# Mutating a minibinder against an OB domain-containing protein

Target, an OB domain-containing protein: MQERQVAHKMDIKTANMGKYVQIDRTSEEDKYTPNYVEMEDGTQISRVRILATVLDKYVSEDGNYASLTLDDTTDTIRCKIFKELDIIETIEKGDLVDLIGKIKEYNGERYIQPEIMVRIENPNFEVLRVLELKKMA

Starting binder: DEEAFREALENNDGGSPEYLRELLEFMIEEGFSPRIIFRRLARLFRESPSEEIDDMLAEIEQVMKKEGEDDKALTLSNVFKIQ

In silico complex, binder last:
Amino acid sequence: MQERQVAHKMDIKTANMGKYVQIDRTSEEDKYTPNYVEMEDGTQISRVRILATVLDKYVSEDGNYASLTLDDTTDTIRCKIFKELDIIETIEKGDLVDLIGKIKEYNGERYIQPEIMVRIENPNFEVLRVLELKKMA
Amino acid sequence: DEEAFREALENNDGGSPEYLRELLEFMIEEGFSPRIIFRRLARLFRESPSEEIDDMLAEIEQVMKKEGEDDKALTLSNVFKIQ
């Protein structure tokens, strides 16, 4: 049984750091190996947990693609959603969201492919996450 | 008391005036950036506009301007529909 990678809680600045490693899937052994970001200390990260404010929401005309621009005051990053847009159906500009997703990069753009996204009603959680991350450092 | 303060934040959206000053003092003491403080006040102003909060936003905006971040303050003001 294949195990999922641990979602690393971090700020967006950290999620934009490191070197993206695209796995070459030409062999059967590599077929299920996730792409990852390698941090300066050698840590390999495929999944992240980010708390951020939605600055913008884009939905394509045909409804098959959407993106959110996320900002947590340390940096910005986009979430890109392909085909199954219900995950962001209730998410709008200005919302605070807590998300778990896979870290990706295409044509030099780092982004997140979200797996779970929850709108956070209490804005104090933005303050609490900063404190939590400080203790982890 | 830090634990009690954290629990209060989890149970309170911070809309009441008695918690606002305590929250701001805490954030300043903990070294939070002006951007985080501005964002928290902007959300409060959207829900409960007041001259006091508007004055606080203006003060923090001046701090952000001195740090070359005035366009970020404008972006957040537009996002939360405050001007």

The structures and binding effects described here were all computed rather than measured.

## L9Q, E10S, R35L and V79A

These swaps rendered the binder less potent in the prediction, leaving the starting design as the incumbent. Binder L9 and E10 had lain against target L128, R35 against target T73, and V79 against target L55. Losing some of that packing may have hurt, but the mutant had no reliable pose to inspect.

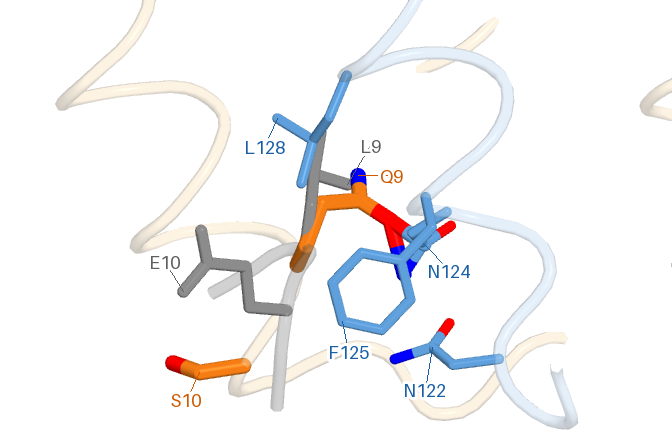
L9Q and E10S near target N122, N124, F125 and L128, with old side chains gray, new ones orange and target residues blue. These views use one predicted model apiece and draw its polar contacts as dashes; only those that persist from model to model count as bonds in the text.

## E2R, G14Y, F26L and V79R

This mutant was predicted to bind more weakly than the incumbent. Binder E2 had formed a salt bridge with target K135, and F26 had rested on target L131. Arginines at 2 and 79 could have been repelled by target K135 and K93, although no dependable pose confirmed this.

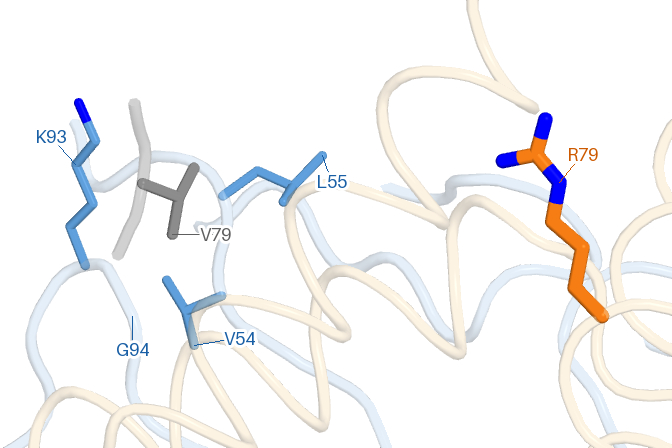
V79R overlaid on the earlier pose, near target L55 and K93.

## F32E

The F32E mutant was expected to bind less avidly, and its placement became uncertain. Binder F32, in a loop, had covered target V127, V130 and L131. Burying a charge against such nonpolar side chains costs it its surrounding water, which probably explained the loss.

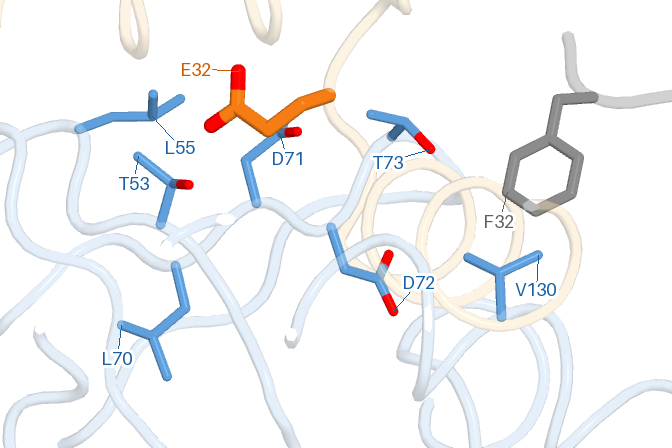
F32E overlaid on the earlier pose, near target T73 and V130.

## R6N, F32W, R35D and V79Y

These swaps lowered predicted potency and gave no trustworthy pose. Binder R6 had leaned on target L128, which a short asparagine might not reach, and tryptophan may have been too large for the site of F32. Neither idea was tested separately.

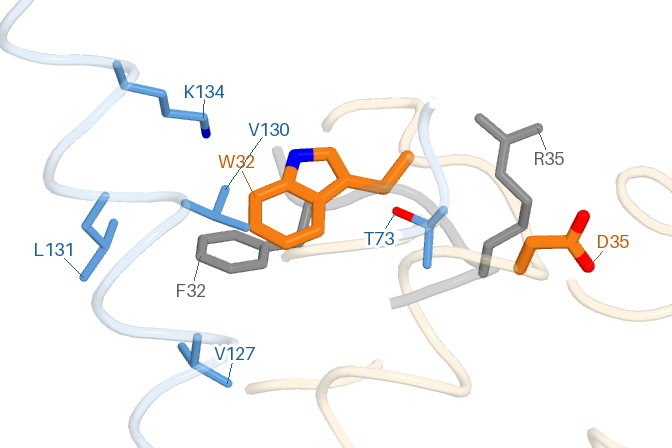
F32W and R35D overlaid on the earlier pose, near target T73, V127, V130 and L131.

## R39N

This mutant bound more strongly in the model and became the incumbent. Binder R39, on helix 3, had formed salt bridges with target D71 and E126, whereas N39 kept only a hydrogen bond to E126. However, binder I36 now packed against target E126, and binder F80 against target T53. The smaller residue may have let its neighbours settle closer, outweighing the lost salt bridges.

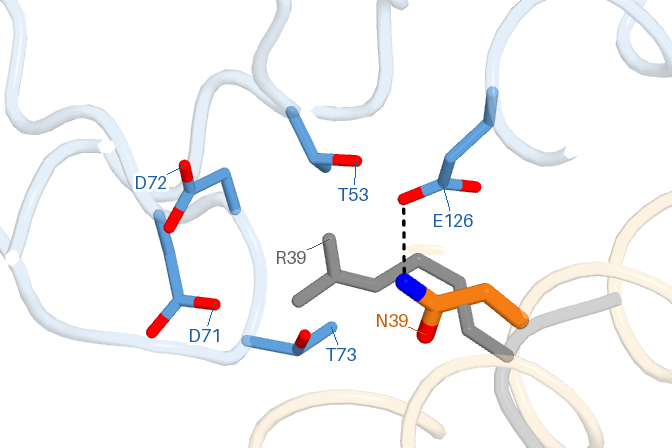
R39N beside target T53, D71, T73 and E126.

## L9A, E10D, R40Y and R43Y

The mutant was expected to bind far less avidly than the incumbent. Binder R43 had hydrogen-bonded to target T53 and the G94 backbone while lying across L96 and P123. A rigid tyrosine could hardly reproduce all that, but with three other swaps and no credible pose, the cause stayed open.

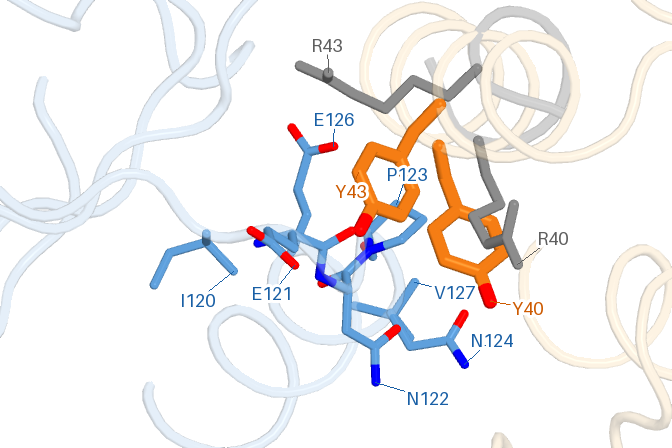
R43Y and R40Y overlaid on the earlier pose, near target P123, N124 and E126.

## D13T, R40V and L44F

These swaps made the binder more potent in the prediction, and all were carried forward. Binder R40 had contacted target P123 and N124, whereas V40 sat against target E126 and V127. Binder F44 took over P123 and N124, where L44 had made no lasting contact, and binder R43 gained a salt bridge to target E126. Binder position 13 only grazed the target, before and after. Better nonpolar packing along helix 3 was a plausible reason.

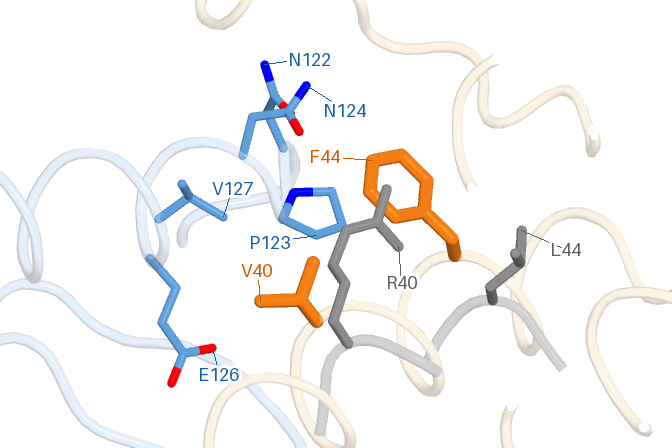
R40V and L44F beside target P123, N124, E126 and V127.

## V79L

This mutant's modelled binding was about as strong as the incumbent's, and the swap was not kept. On binder helix 5, valine had touched target L55 and K93, while leucine touched K93 and G94, apparently an even trade.

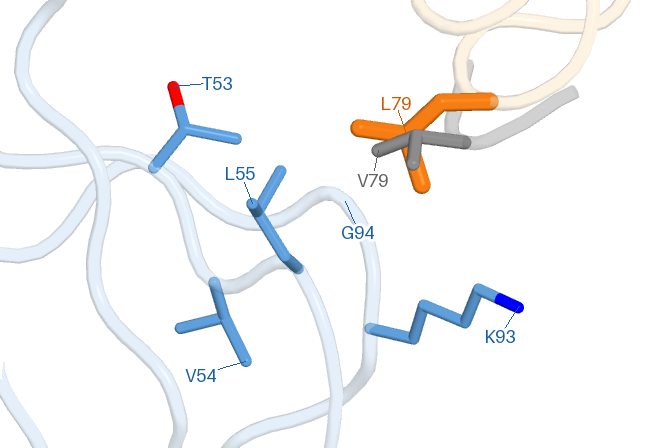
V79L beside target L55, K93 and G94.

## F26L, F32Y and R35E

The mutant was expected to bind far less avidly and could not be placed reliably. Binder F26 and F32 had both covered target L131, so shrinking one and adding a hydroxyl to the other may have spoiled that nonpolar patch. R35E also reversed a charge near target T73, and the effects could not be separated.

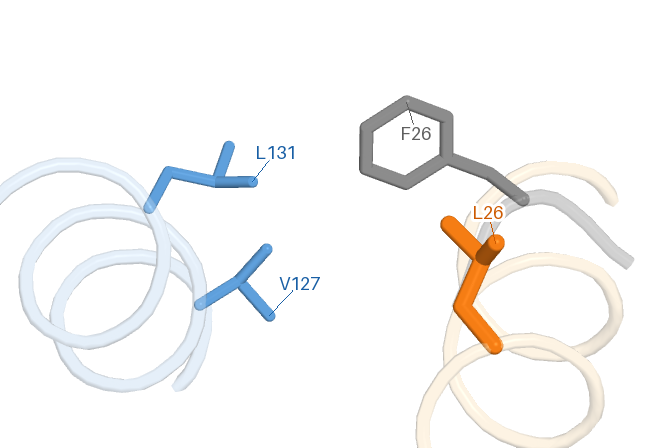
F26L overlaid on the earlier pose, near target V127 and L131.

## F44M

F44M rendered the binder far less potent in the prediction. Methionine still touched target P123 but lost N124, and binder V40 lost its packing on target E126. New hydrogen bonds from binder N12 and N39 did not compensate. This single swap suggested that the site favored phenylalanine's broad, rigid face over a flexible chain.

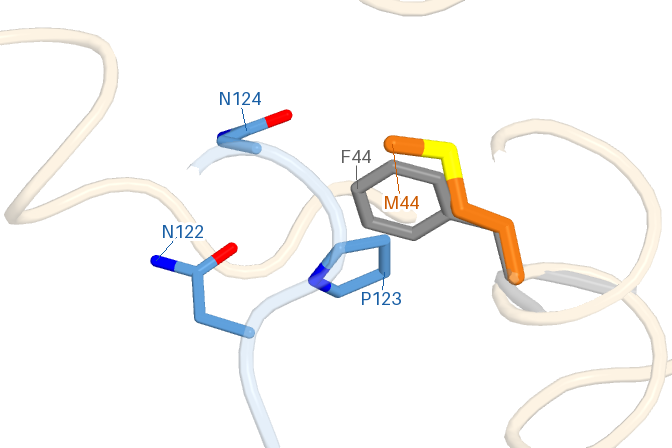
F44M beside target N122, P123 and N124.

## E10R, E47Q, T75R and V79L

This mutant was computed to bind more strongly and became the incumbent. Binder R10 preserved the glutamate's contacts with target N122, F125 and L128. Binder Q47 hydrogen-bonded to the target E121 backbone and packed on P123, where E47 had made no stable contact. Removing negative charges near target E121 and E132 may have helped too. Binder R75 only brushed target L55, and V79L alone had made little difference.

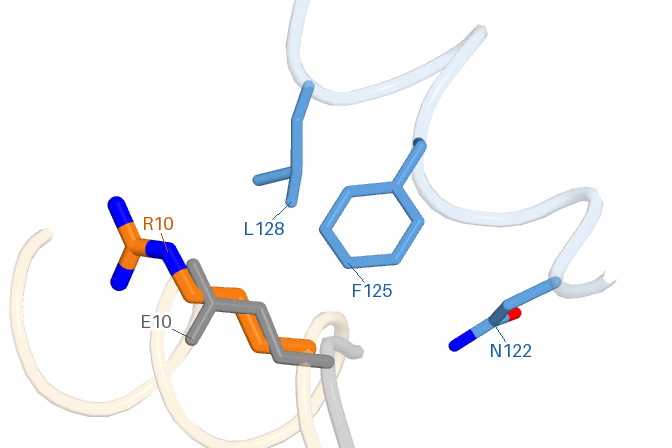
E10R beside target N122, F125 and L128.

## N12E, F26L, V40M and R43F

The mutant was expected to bind far less avidly, with no convincing pose. Binder N12 had formed backbone hydrogen bonds with target N122 and N124. Phenylalanine could not supply the side-chain hydrogen bonds of binder R43, and methionine may have crowded the site of V40. Any of the four swaps could have contributed.

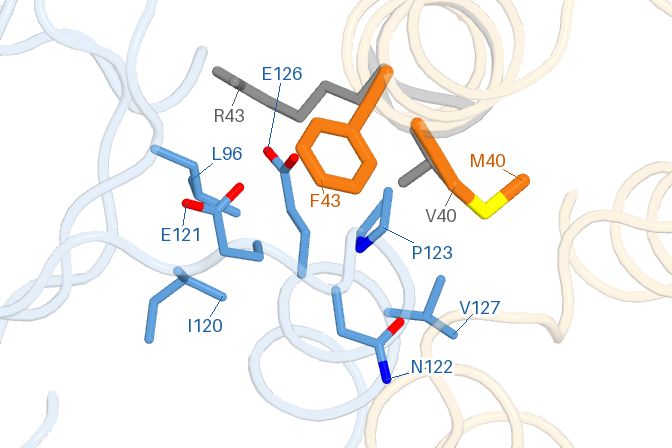
R43F and V40M overlaid on the earlier pose, near target L96, P123, E126 and V127.

## R6M, I36T, E67D and K72I

These swaps raised predicted potency, giving a new incumbent. Binder M6 covered target L128 and L131 as arginine had, but without a charge. Binder I36 had packed on target T73 and V130, whereas T36 hydrogen-bonded to T73. Binder E3 also gained a salt bridge to target K135. Positions 67 and 72 made no regular target contact, so the interface said nothing about their role.

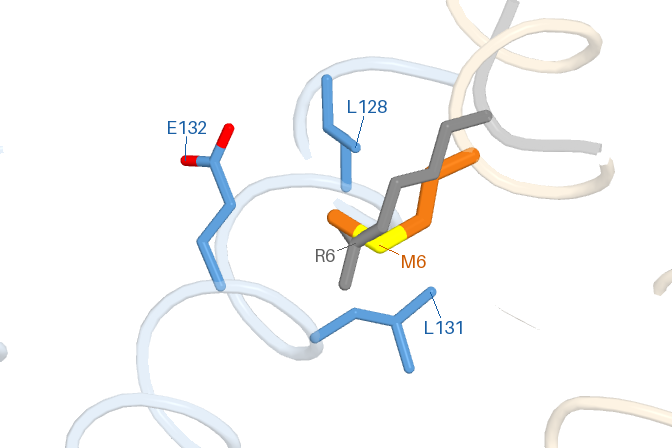
R6M beside target L128, L131 and E132.

## L23V, S33N, T36A and N39Y

This mutant bound more weakly than the incumbent in the model. Binder V23 scarcely reached target V127, which leucine had packed against, and A36 lost the hydrogen bond to target T73. Yet binder N33 gained one to T73, and Y39 went from asparagine's glancing contacts to packing on target T53, D71 and T73. As with R39, a bulky, well-connected residue at 39 accompanied weaker predicted binding, although here it was not isolated.

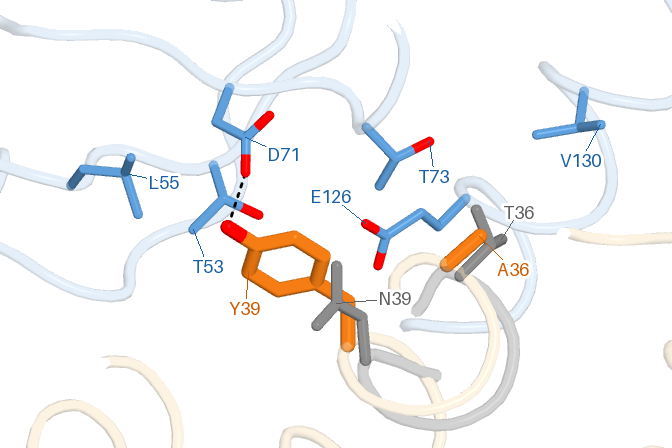
N39Y and T36A beside target T53, D71, T73 and E126.

## E30K, F32V and F80W

The mutant was expected to bind less avidly than the incumbent. E30K removed the binder's salt bridge to target K134 and brought a like charge nearby. Binder V32 retained only target V130 of phenylalanine's three partners, while position 80 still only skimmed target G94. The first two losses seemed the likelier causes.

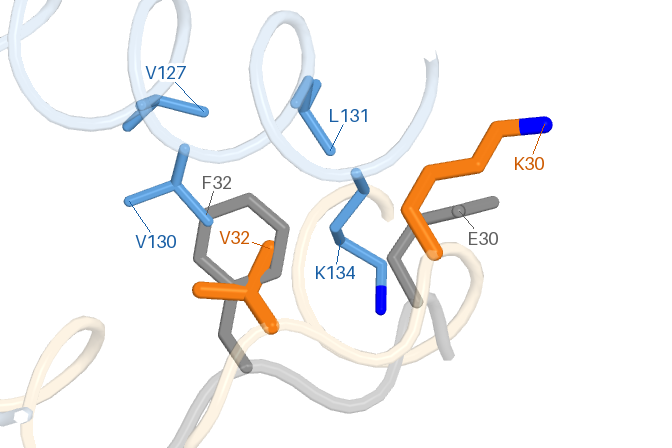
F32V and E30K beside target V127, V130, L131 and K134.

## R10H, V40H, F44H and Q47D

These swaps rendered the binder far less potent in the prediction and left its pose unresolved. Binder R10 had by then formed a salt bridge with target E132, which a mostly neutral histidine would struggle to keep. The other histidines put polar rings at the binder's packing positions 40 and 44, and aspartate at 47 risked repulsion from target E121.

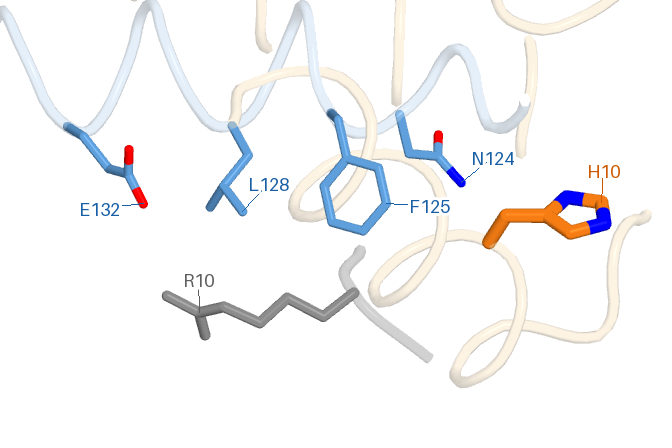
R10H overlaid on the earlier pose, near target F125, L128 and E132.

## What the target wants from a binder

The best design carried R6M, E10R, D13T, I36T, R39N, R40V, L44F, E47Q, E67D, K72I, T75R and V79L. It had a confidently modelled interface and was predicted to bind far more strongly than the start.

Final binder: DEEAFMEALRNNTGGSPEYLRELLEFMIEEGFSPRTIFNVLARFFRQSPSEEIDDMLAEIEQVMKKDGEDDIALRLSNLFKIQ

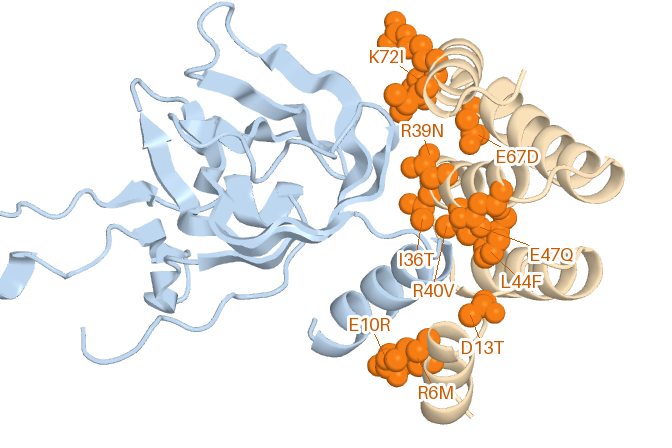
The final complex, with the target pale blue, the binder pale orange and the changed side chains as orange spheres.

The predictions favored nonpolar cover for target V127, L128, V130 and L131, supplied by binder M6, L9, L23, F26, F32 and V40, together with binder F44 against target P123 and N124. Around this core they favored complementary charges: binder E3 and E30 opposite target K135 and K134, and binder R10 and R43 opposite target E132 and E126. Binder N12, T36 and Q47 added hydrogen bonds, while position 79 accepted valine or leucine.

The clearest evidence came from single swaps, which favored asparagine over arginine at binder position 39 and argued against glutamate at 32 and methionine at 44. Grouped swaps warned more tentatively against replacing binder F26 or R43, shrinking F32, or facing the target's lysines with positive charges.